# Fitting two helices to a bacterial antitoxin

How does a small protein grip a surface where oily side chains sit beside positive charges and exposed backbone? Covering the oily parts releases water, but any polar group covered along with them needs a new partner. That is the problem posed by the Xre/MbcA/ParS-like toxin-binding domain-containing antitoxin from Croceicoccus pelagius.

Target sequence: MLSANVAIGIRQVTRNFLYSPAELTDRLDLHFNEATVLKLNKLKTRALLSSIVDDLRVIVGDRSVVNWIRASNPSFEGRSAIEVMLGDAHGVERVQRYVKAVAINPW

The starting minibinder has 63 residues and meets the target with two helices: SEAERIGAMLDARLEEEMERLYEEAEKELENALDDPEKMRRFKERMKAARERVIDEVDAEVDQ

Computed backbone of the complex, before any changes:
């Protein structure tokens, strides 16, 4: 049987927080068609978007998450993060990697 | 709704698979508690395992 400290450590390592599809829709202000294109019913999409939301909350603050994902971004050749996620193959993965890199090196 | 029901099913499947991984990993984690390098590699392995489980569970729903 796992001790309480071991169970806590494993959960921290695996990031047990997955936002529900409804929570992601709300936190990212997604339209129905956007949620459909992203395949919001898939665990992979939910895991990637949950990582993006959590890291952005730290980087720019809760109130700025929606504005950030929809603003034109030089790192995406002038497109917004949401445009990359909707338009590119593996676009959600690309955005997740970018946001994670910023969160790890917040300088 | 159907999306909410599917989401709950996926959550349950993921939690079930992750519980199995936690049980299998218990000894490895115990051996890593005193060794920062072992702990780092354990964390990397568990993250990779979770990603693989997510892919497997999603594939079940696609069928």
């Amino acid at each position: 049987m796992l001790s309480a400290n071991v169970a806590i450590g494993i959960r921290q390592v695996t990031r047990n927080f997955l936002y529900s599809p409804a929570e992601l829709t709300d936190r990212l202000d997604l339209h129905f068609n956007e949620a459909t294109v992203l395949k919001l019913n898939k665990l992979k999409t939910r895991a990637l978007l949950s990582s993006i939301v959590d890291d952005l909350r730290v980087i720019v603050g809760d109130r700025s998450v929606v504005n950030w994902i929809r603003a034109s971004n030089p790192s995406f050749e002038g497109r917004s993060a949401i445009e990359v996620m909707l338009g590119d193959a593996h676009g959600v993965e690309r955005v997740q990697r970018y946001v994670k890199a910023v969160a790890i090196n917040p300088w | 709704s159907e999306a909410e029901r599917i989401g709950a099913m996926l959550d349950a499947r993921l939690e079930e698979e992750m519980e199995r991984l936690y049980e299998e990993a218990e000894k490895e984690l115990e051996n890593a508690l005193d060794d920062p390098e072992k702990m780092r590699r354990f964390k990397e392995r568990m993250k990779a395992a979770r990603e693989r489980v997510i892919d497997e569970v999603d594939a079940e729903v696609d069928q």

All structures here come from models, and the effects on binding are predicted from those modelled interfaces, not measured. Every change is made in the binder, and each mutant is built on, and compared with, the best design so far.

## Backbone contacts and the target's N-terminal helix

What does Arg50Met/Asp58Glu do on helix 2?

Prediction: The modelled interface deteriorates sharply. In the starting design, Arg50 hydrogen-bonds to the backbone of target Arg15, and Asp58 to that of target Leu43 and Lys44. Methionine gives up the first bond, and glutamate's extra carbon may misplace the second pair, but the mutant has no reliable placement to inspect.

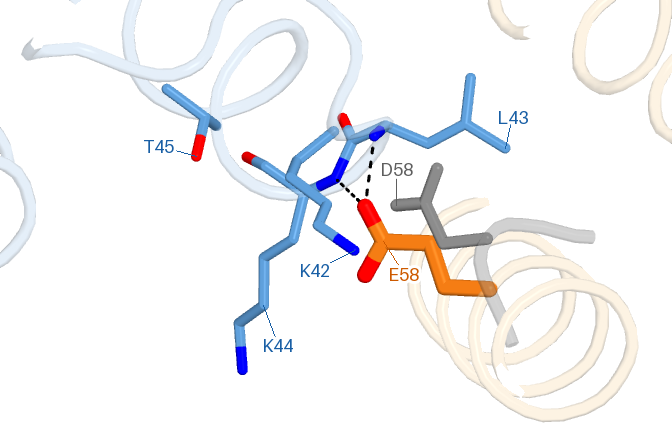
Asp58Glu near target Lys42, Leu43 and Lys44, with the old side chain gray, the new one orange and the target's residues blue. Dashes in these pictures mark polar contacts in a single prediction; some don't hold up in repeat predictions, and the text doesn't count them.

How does Leu29Tyr, on helix 1, fare?

Prediction: It is expected to be a stronger binder and becomes the best design so far. Leucine touches target Val6 and Ile10, while tyrosine also reaches Gly9 and Val13. Glycine's lack of a side chain leaves room on the target helix that a flat ring plausibly fills.

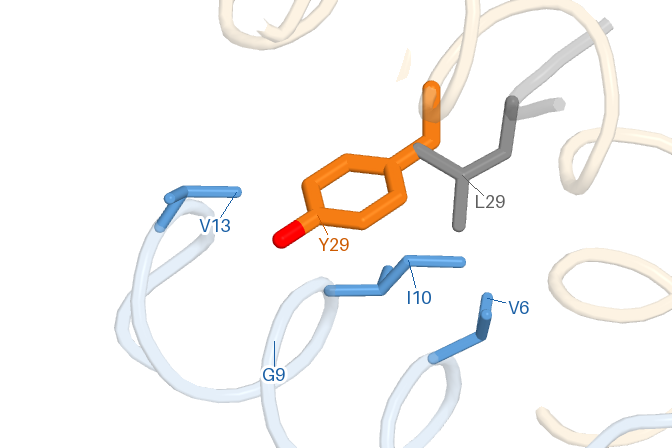
Leu29Tyr beside target Val6, Gly9, Ile10 and Val13.

What follows from Glu23Leu/Lys43Arg/Asp58Pro, spanning both helices?

Prediction: Binding is predicted to weaken greatly, and the model cannot place the binder with confidence. Glu23 and Lys43 originally rest against target Leu2 and Val13. Proline at 58 is a natural suspect, since it strains helices and cannot replace aspartate's hydrogen bonds to the target backbone.

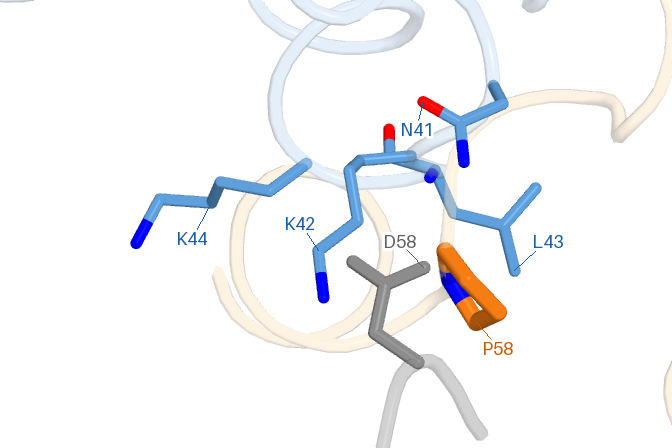
Asp58Pro, laid onto the earlier design's pose, near target Lys42, Leu43 and Lys44.

And Tyr22Trp/Tyr29Thr/Ile54Trp?

Prediction: This is a much poorer predicted binder, with no dependable docked structure. Threonine is probably too short to cover the surface under Tyr29. Meanwhile, bulky tryptophans replace Tyr22, against target Ile10 and Arg11, and helix 2's Ile54, against target Leu43 and Lys44. Their separate effects are unknown.

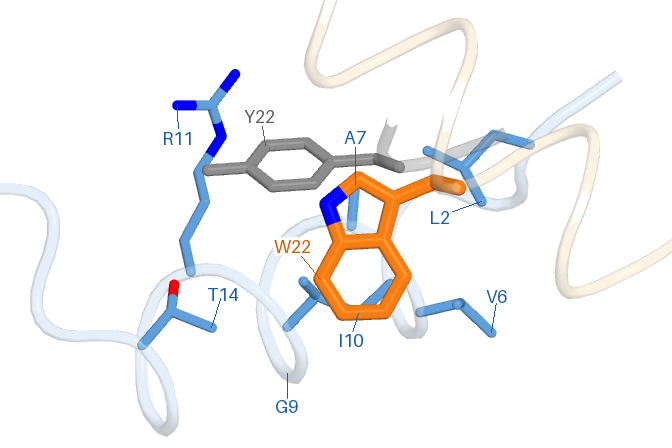
Tyr22Trp, laid onto the earlier design's pose, near target Ile10, Arg11 and Thr14.

What happens with Asp11Asn/Arg50Pro, one change in each helix?

Prediction: The modelled interaction gets far weaker, and the binder's position becomes uncertain. Asparagine removes the charge that pairs Asp11 with target Arg46. Proline cannot make Arg50's hydrogen bond, which in the best design so far goes to target Asn16, and it may also kink helix 2.

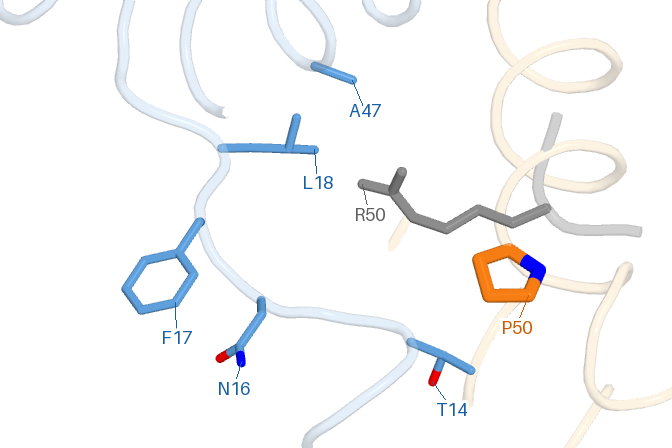
Arg50Pro near target Thr14, Asn16 and Phe17.

## Around target Leu43 and Phe17

What is the effect of Leu10Arg/Leu14Tyr/Arg50Met?

Prediction: The modelled interface improves, and all three changes carry forward. On helix 1, both leucines touch only target Leu43. Arg10 keeps that contact, lies along target Asn41 and Lys42, and hydrogen-bonds to the Asn41 backbone, while Tyr14 adds target Leu18. Met50 trades a hydrogen bond for packing against target Thr14 and Asn16. The credit cannot be divided, but methionine's acceptance here casts suspicion on the earlier Asp58Glu.

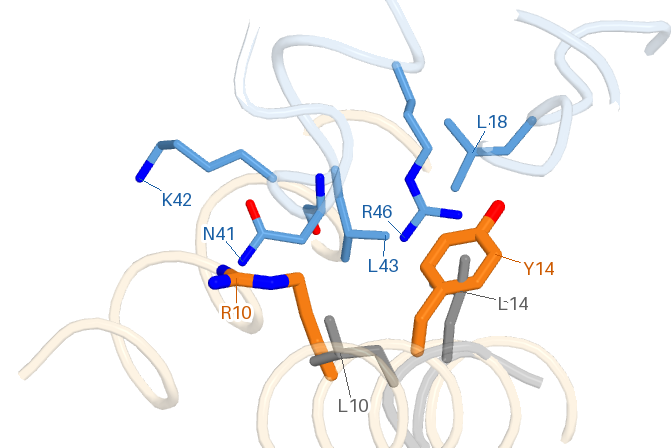
Leu10Arg and Leu14Tyr near target Leu18, Asn41, Lys42 and Leu43.

Where does Tyr14Arg/Glu15Asp/Asp62Glu lead?

Prediction: It is predicted to weaken binding severely, leaving no trustworthy pose. A charged side chain replaces the ring against target Leu18 and Leu43. The acid swaps preserve charge but alter reach, which could disturb the salt bridges from Glu15 to target Arg11 and from Asp62, on helix 2, to target Lys42.

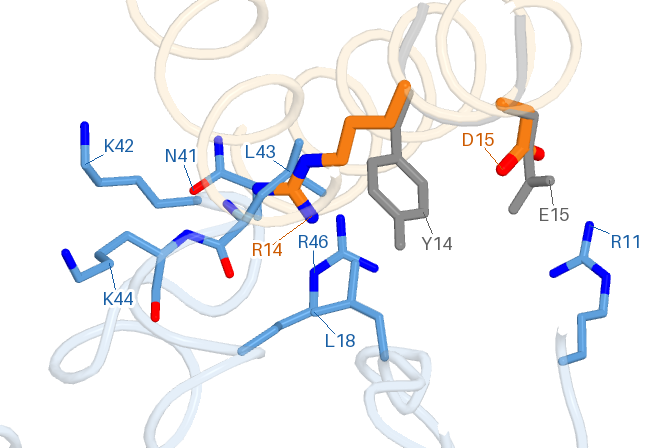
Tyr14Arg and Glu15Asp, laid onto the earlier design's pose, near target Arg11, Leu18 and Leu43.

How about Glu26Gly/Glu51Trp/Ile54Val?

Prediction: The modelled interaction gets stronger, making this the best design so far. On helix 2, Glu51 has no lasting contact, whereas Trp51 covers target Phe17, Ala47 and Leu48. Val54 retains target Leu43 and Lys44 and adds Phe17. On helix 1, Gly26 only grazes target Leu2 and Val6, where glutamate packs. Newly buried nonpolar surface is a likely source of the gain, though no change is tested alone.

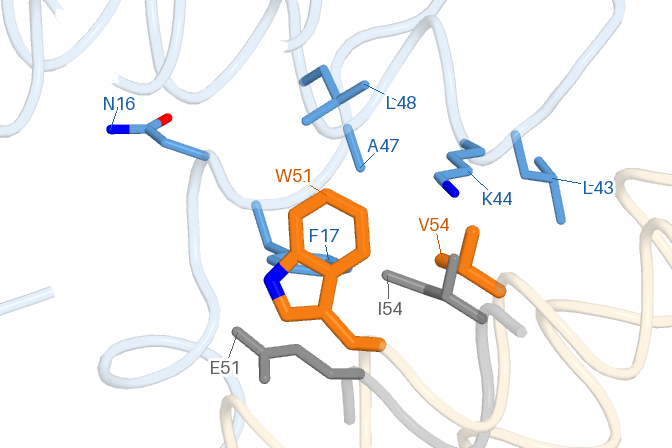
Ile54Val and Glu51Trp near target Phe17, Leu43, Ala47 and Leu48.

## Charged edges and aromatic contacts

What does Glu19Asp do on helix 1?

Prediction: The modelled interface is essentially unchanged, so Glu19 stays. Both acids form a salt bridge with target Arg11, whose long, flexible side chain can presumably meet either one.

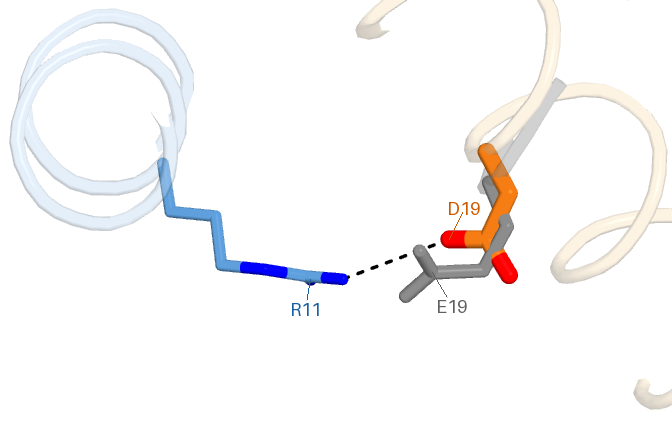
Glu19Asp beside target Arg11.

How does Glu23Gln/Glu30Ala/Asp58Leu compare?

Prediction: It is expected to be a far weaker binder. Gln23 loses a hydrogen bond to the backbone of target Met1, and Ala30, also on helix 1, loses touch with target Val6. Leu58 rests against target Lys44 but cannot hydrogen-bond to the backbone. The binder's Arg10 also stops packing on target Asn41, Lys42 and Leu43, suggesting that this whole corner loosens.

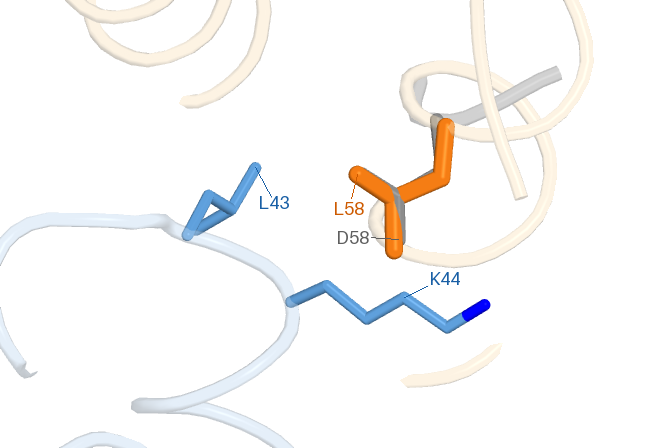
Asp58Leu near target Leu43 and Lys44, with the old binder laid onto the new pose.

What comes of Glu19Tyr/Tyr22Trp/Lys43Met?

Prediction: Predicted binding stays about level, and the changes are not kept. Tyr19 forfeits the salt bridge to target Arg11. Trp22 still covers target Ile10 and Arg11 but drops the hydrogen bond to Thr14, while Met43 keeps target Val13 and adds Trp107. Either the lost polar contacts matter little or gains offset them, including a salt bridge from binder Asp55 to target Lys44.

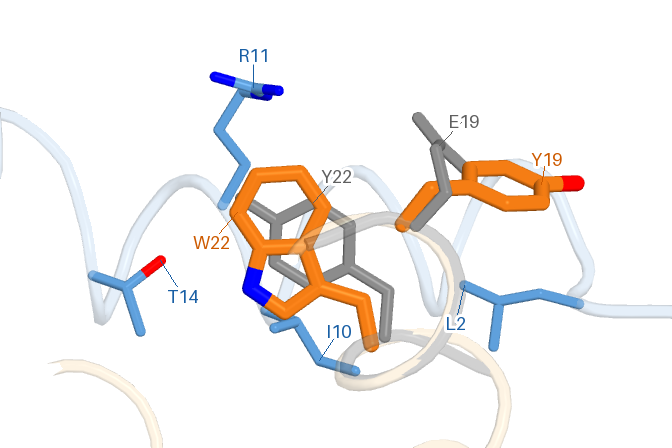
Tyr22Trp and Glu19Tyr near target Ile10, Arg11 and Thr14.

And Tyr22Leu/Tyr29Leu/Lys43Gln?

Prediction: The modelled interface deteriorates badly. Leu22 holds target Ile10 but loses Arg11 and the hydrogen bond to Thr14. Leu29 no longer covers target Gly9, and Gln43 comes away from target Val13. Together these changes thin the packing along one target helix, which apparently favors broad rings over leucines.

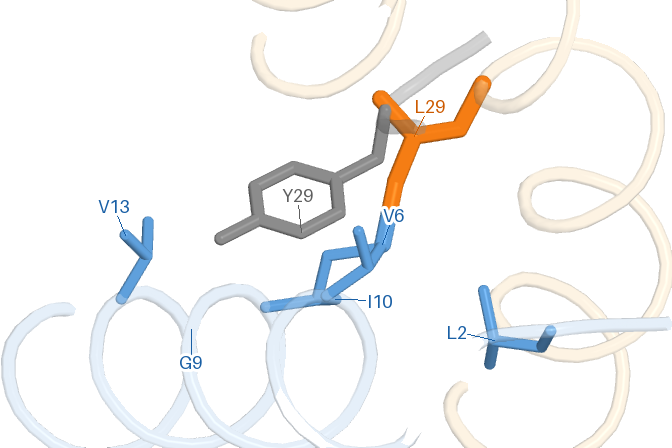
Tyr29Leu beside target Val6, Gly9 and Ile10.

What does Arg10His/Glu19Pro do on helix 1?

Prediction: The result is a much poorer predicted binder. The shorter histidine touches only target Leu43, giving up Lys42 and the hydrogen bond to the Asn41 backbone. Pro19 loses the bridge to target Arg11. Since the Tyr19 mutant tolerates that loss, helix distortion or the missing Arg10 contacts seem likelier causes.

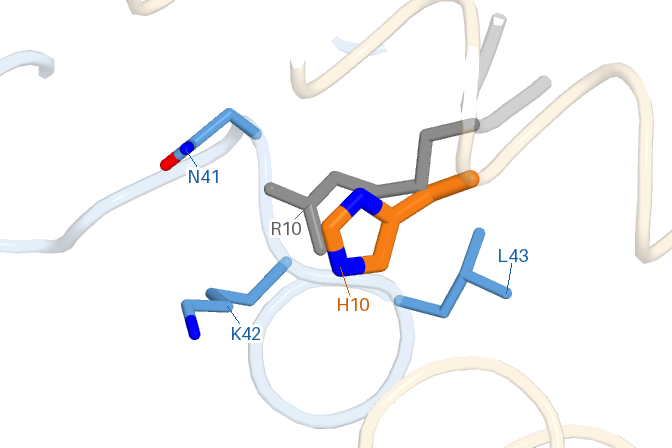
Arg10His near target Asn41, Lys42 and Leu43.

How does Glu19Pro/Tyr29Gln/Asp58Asn turn out?

Prediction: Binding is predicted to weaken drastically, and no convincing complex emerges. Proline again interrupts helix 1, and polar glutamine replaces the ring over target Val6, Gly9 and Ile10. Asparagine matches Asp58 in size but lacks the charge that strengthens hydrogen bonds to backbone NH groups. Any of these could contribute.

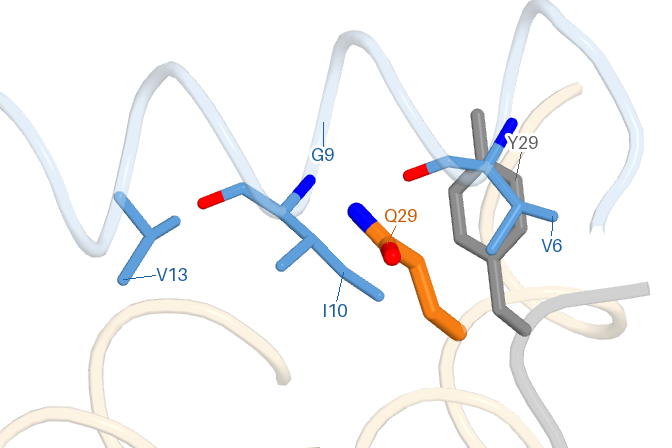
Tyr29Gln near target Val6, Gly9 and Ile10.

What about Tyr14Arg on its own?

Prediction: The modelled interaction gets much weaker. Arginine still touches target Leu43 but loses Leu18, and its charge probably suits this nonpolar spot poorly. This change alone could account for the result of Tyr14Arg/Glu15Asp/Asp62Glu, so that mutant says little about its acid swaps.

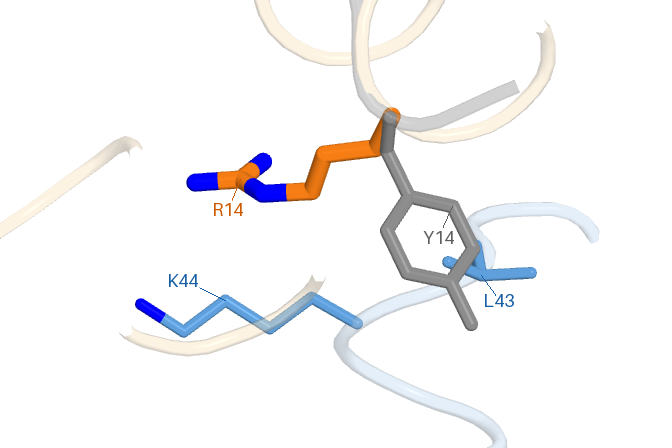
Tyr14Arg near target Leu43 and Lys44, with the old binder laid onto the new pose.

## The surroundings of target Phe17 and Arg46

What is the effect of Met50Asn on helix 2?

Prediction: Little changes in predicted binding, and Met50 is retained. Methionine lies against target Thr14 and Phe17, while asparagine keeps only Phe17. The binder's Trp51 and Val54 lose contact with that ring as its Met46 gains it, so rearranged packing may compensate.

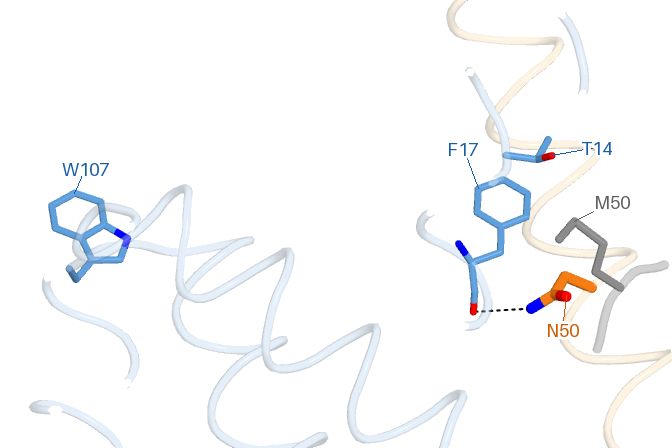
Met50Asn near target Thr14 and Phe17.

How does Asp11Gln/Lys47Phe fare?

Prediction: It is a better predicted binder, and both changes carry forward. Gln11 replaces the salt bridge to target Arg46 with a hydrogen bond. On helix 2, Lys47 touches target Trp107 and sits close to the like charge of target Lys100, whereas Phe47 packs against target Phe17. Relieving repulsion and pairing two rings may both help, though neither change is isolated.

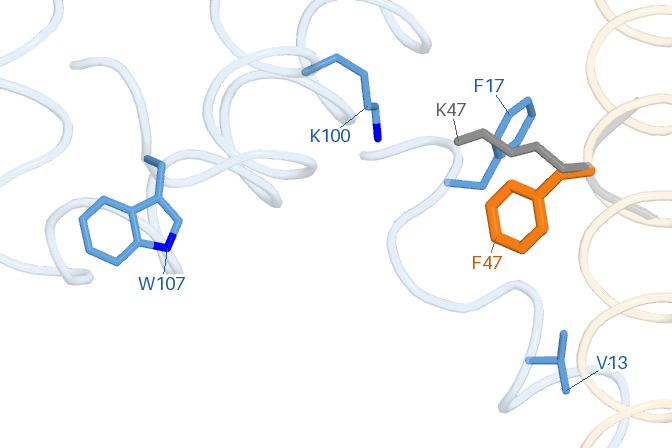
Lys47Phe near target Phe17, Lys100 and Trp107.

What does Gln11Ala do on helix 1?

Prediction: The modelled interface deteriorates, so Gln11 stays. Alanine cannot hydrogen-bond to target Arg46 and makes no lasting contact. Binder Tyr22 also loses its bond to target Thr14. A polar partner for Arg46 appears useful, even an uncharged one.

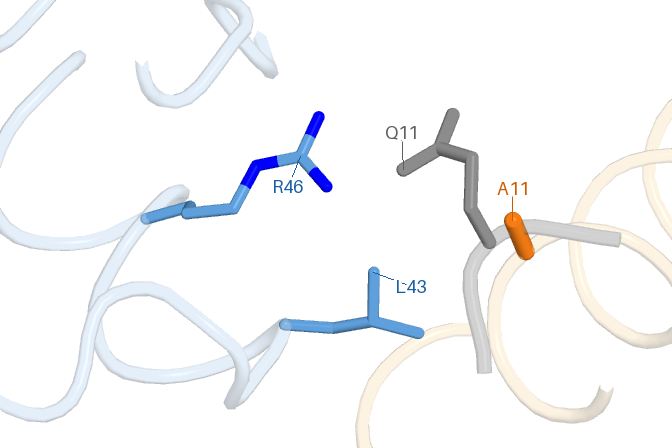
Gln11Ala near target Leu43 and Arg46.

## What this target wants from a binder

The best design overall carries Leu10Arg/Asp11Gln/Leu14Tyr/Glu26Gly/Leu29Tyr/Lys47Phe/Arg50Met/Glu51Trp/Ile54Val. Its interface is modelled with confidence, and it is expected to be a far stronger binder than the starting design.

Final sequence: SEAERIGAMRQARYEEEMERLYEEAGKEYENALDDPEKMRRFKERMFAAMWRVVDEVDAEVDQ

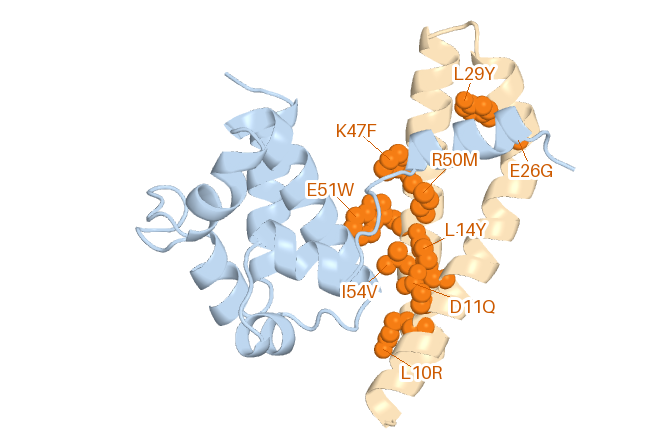
The final complex, with the target pale blue, the binder pale orange and side chains that differ from the start shown as orange spheres.

The predictions favor aromatic rings over the target's nonpolar patches. Single changes give the clearest evidence for binder Tyr29, over target Val6, Gly9 and Ile10, and binder Tyr14, between target Leu18 and Leu43. Grouped changes support a large ring at binder position 22, and a cluster of Phe47, Trp51 and Val54 around target Phe17.

They also favor well-placed polar partners: binder Gln11 for target Arg46, Arg10 for the backbone of target Asn41, and Asp58 for that of target Leu43 and Lys44. Every mutant replacing Asp58 fares far worse, although each carries other changes too. Binder positions 19 and 50 are more forgiving.

The predictions argue against arginine at binder position 14, alanine at 11 and, less directly, proline within the helices, smaller side chains at 22 and 29, and a positive charge beside target Lys100.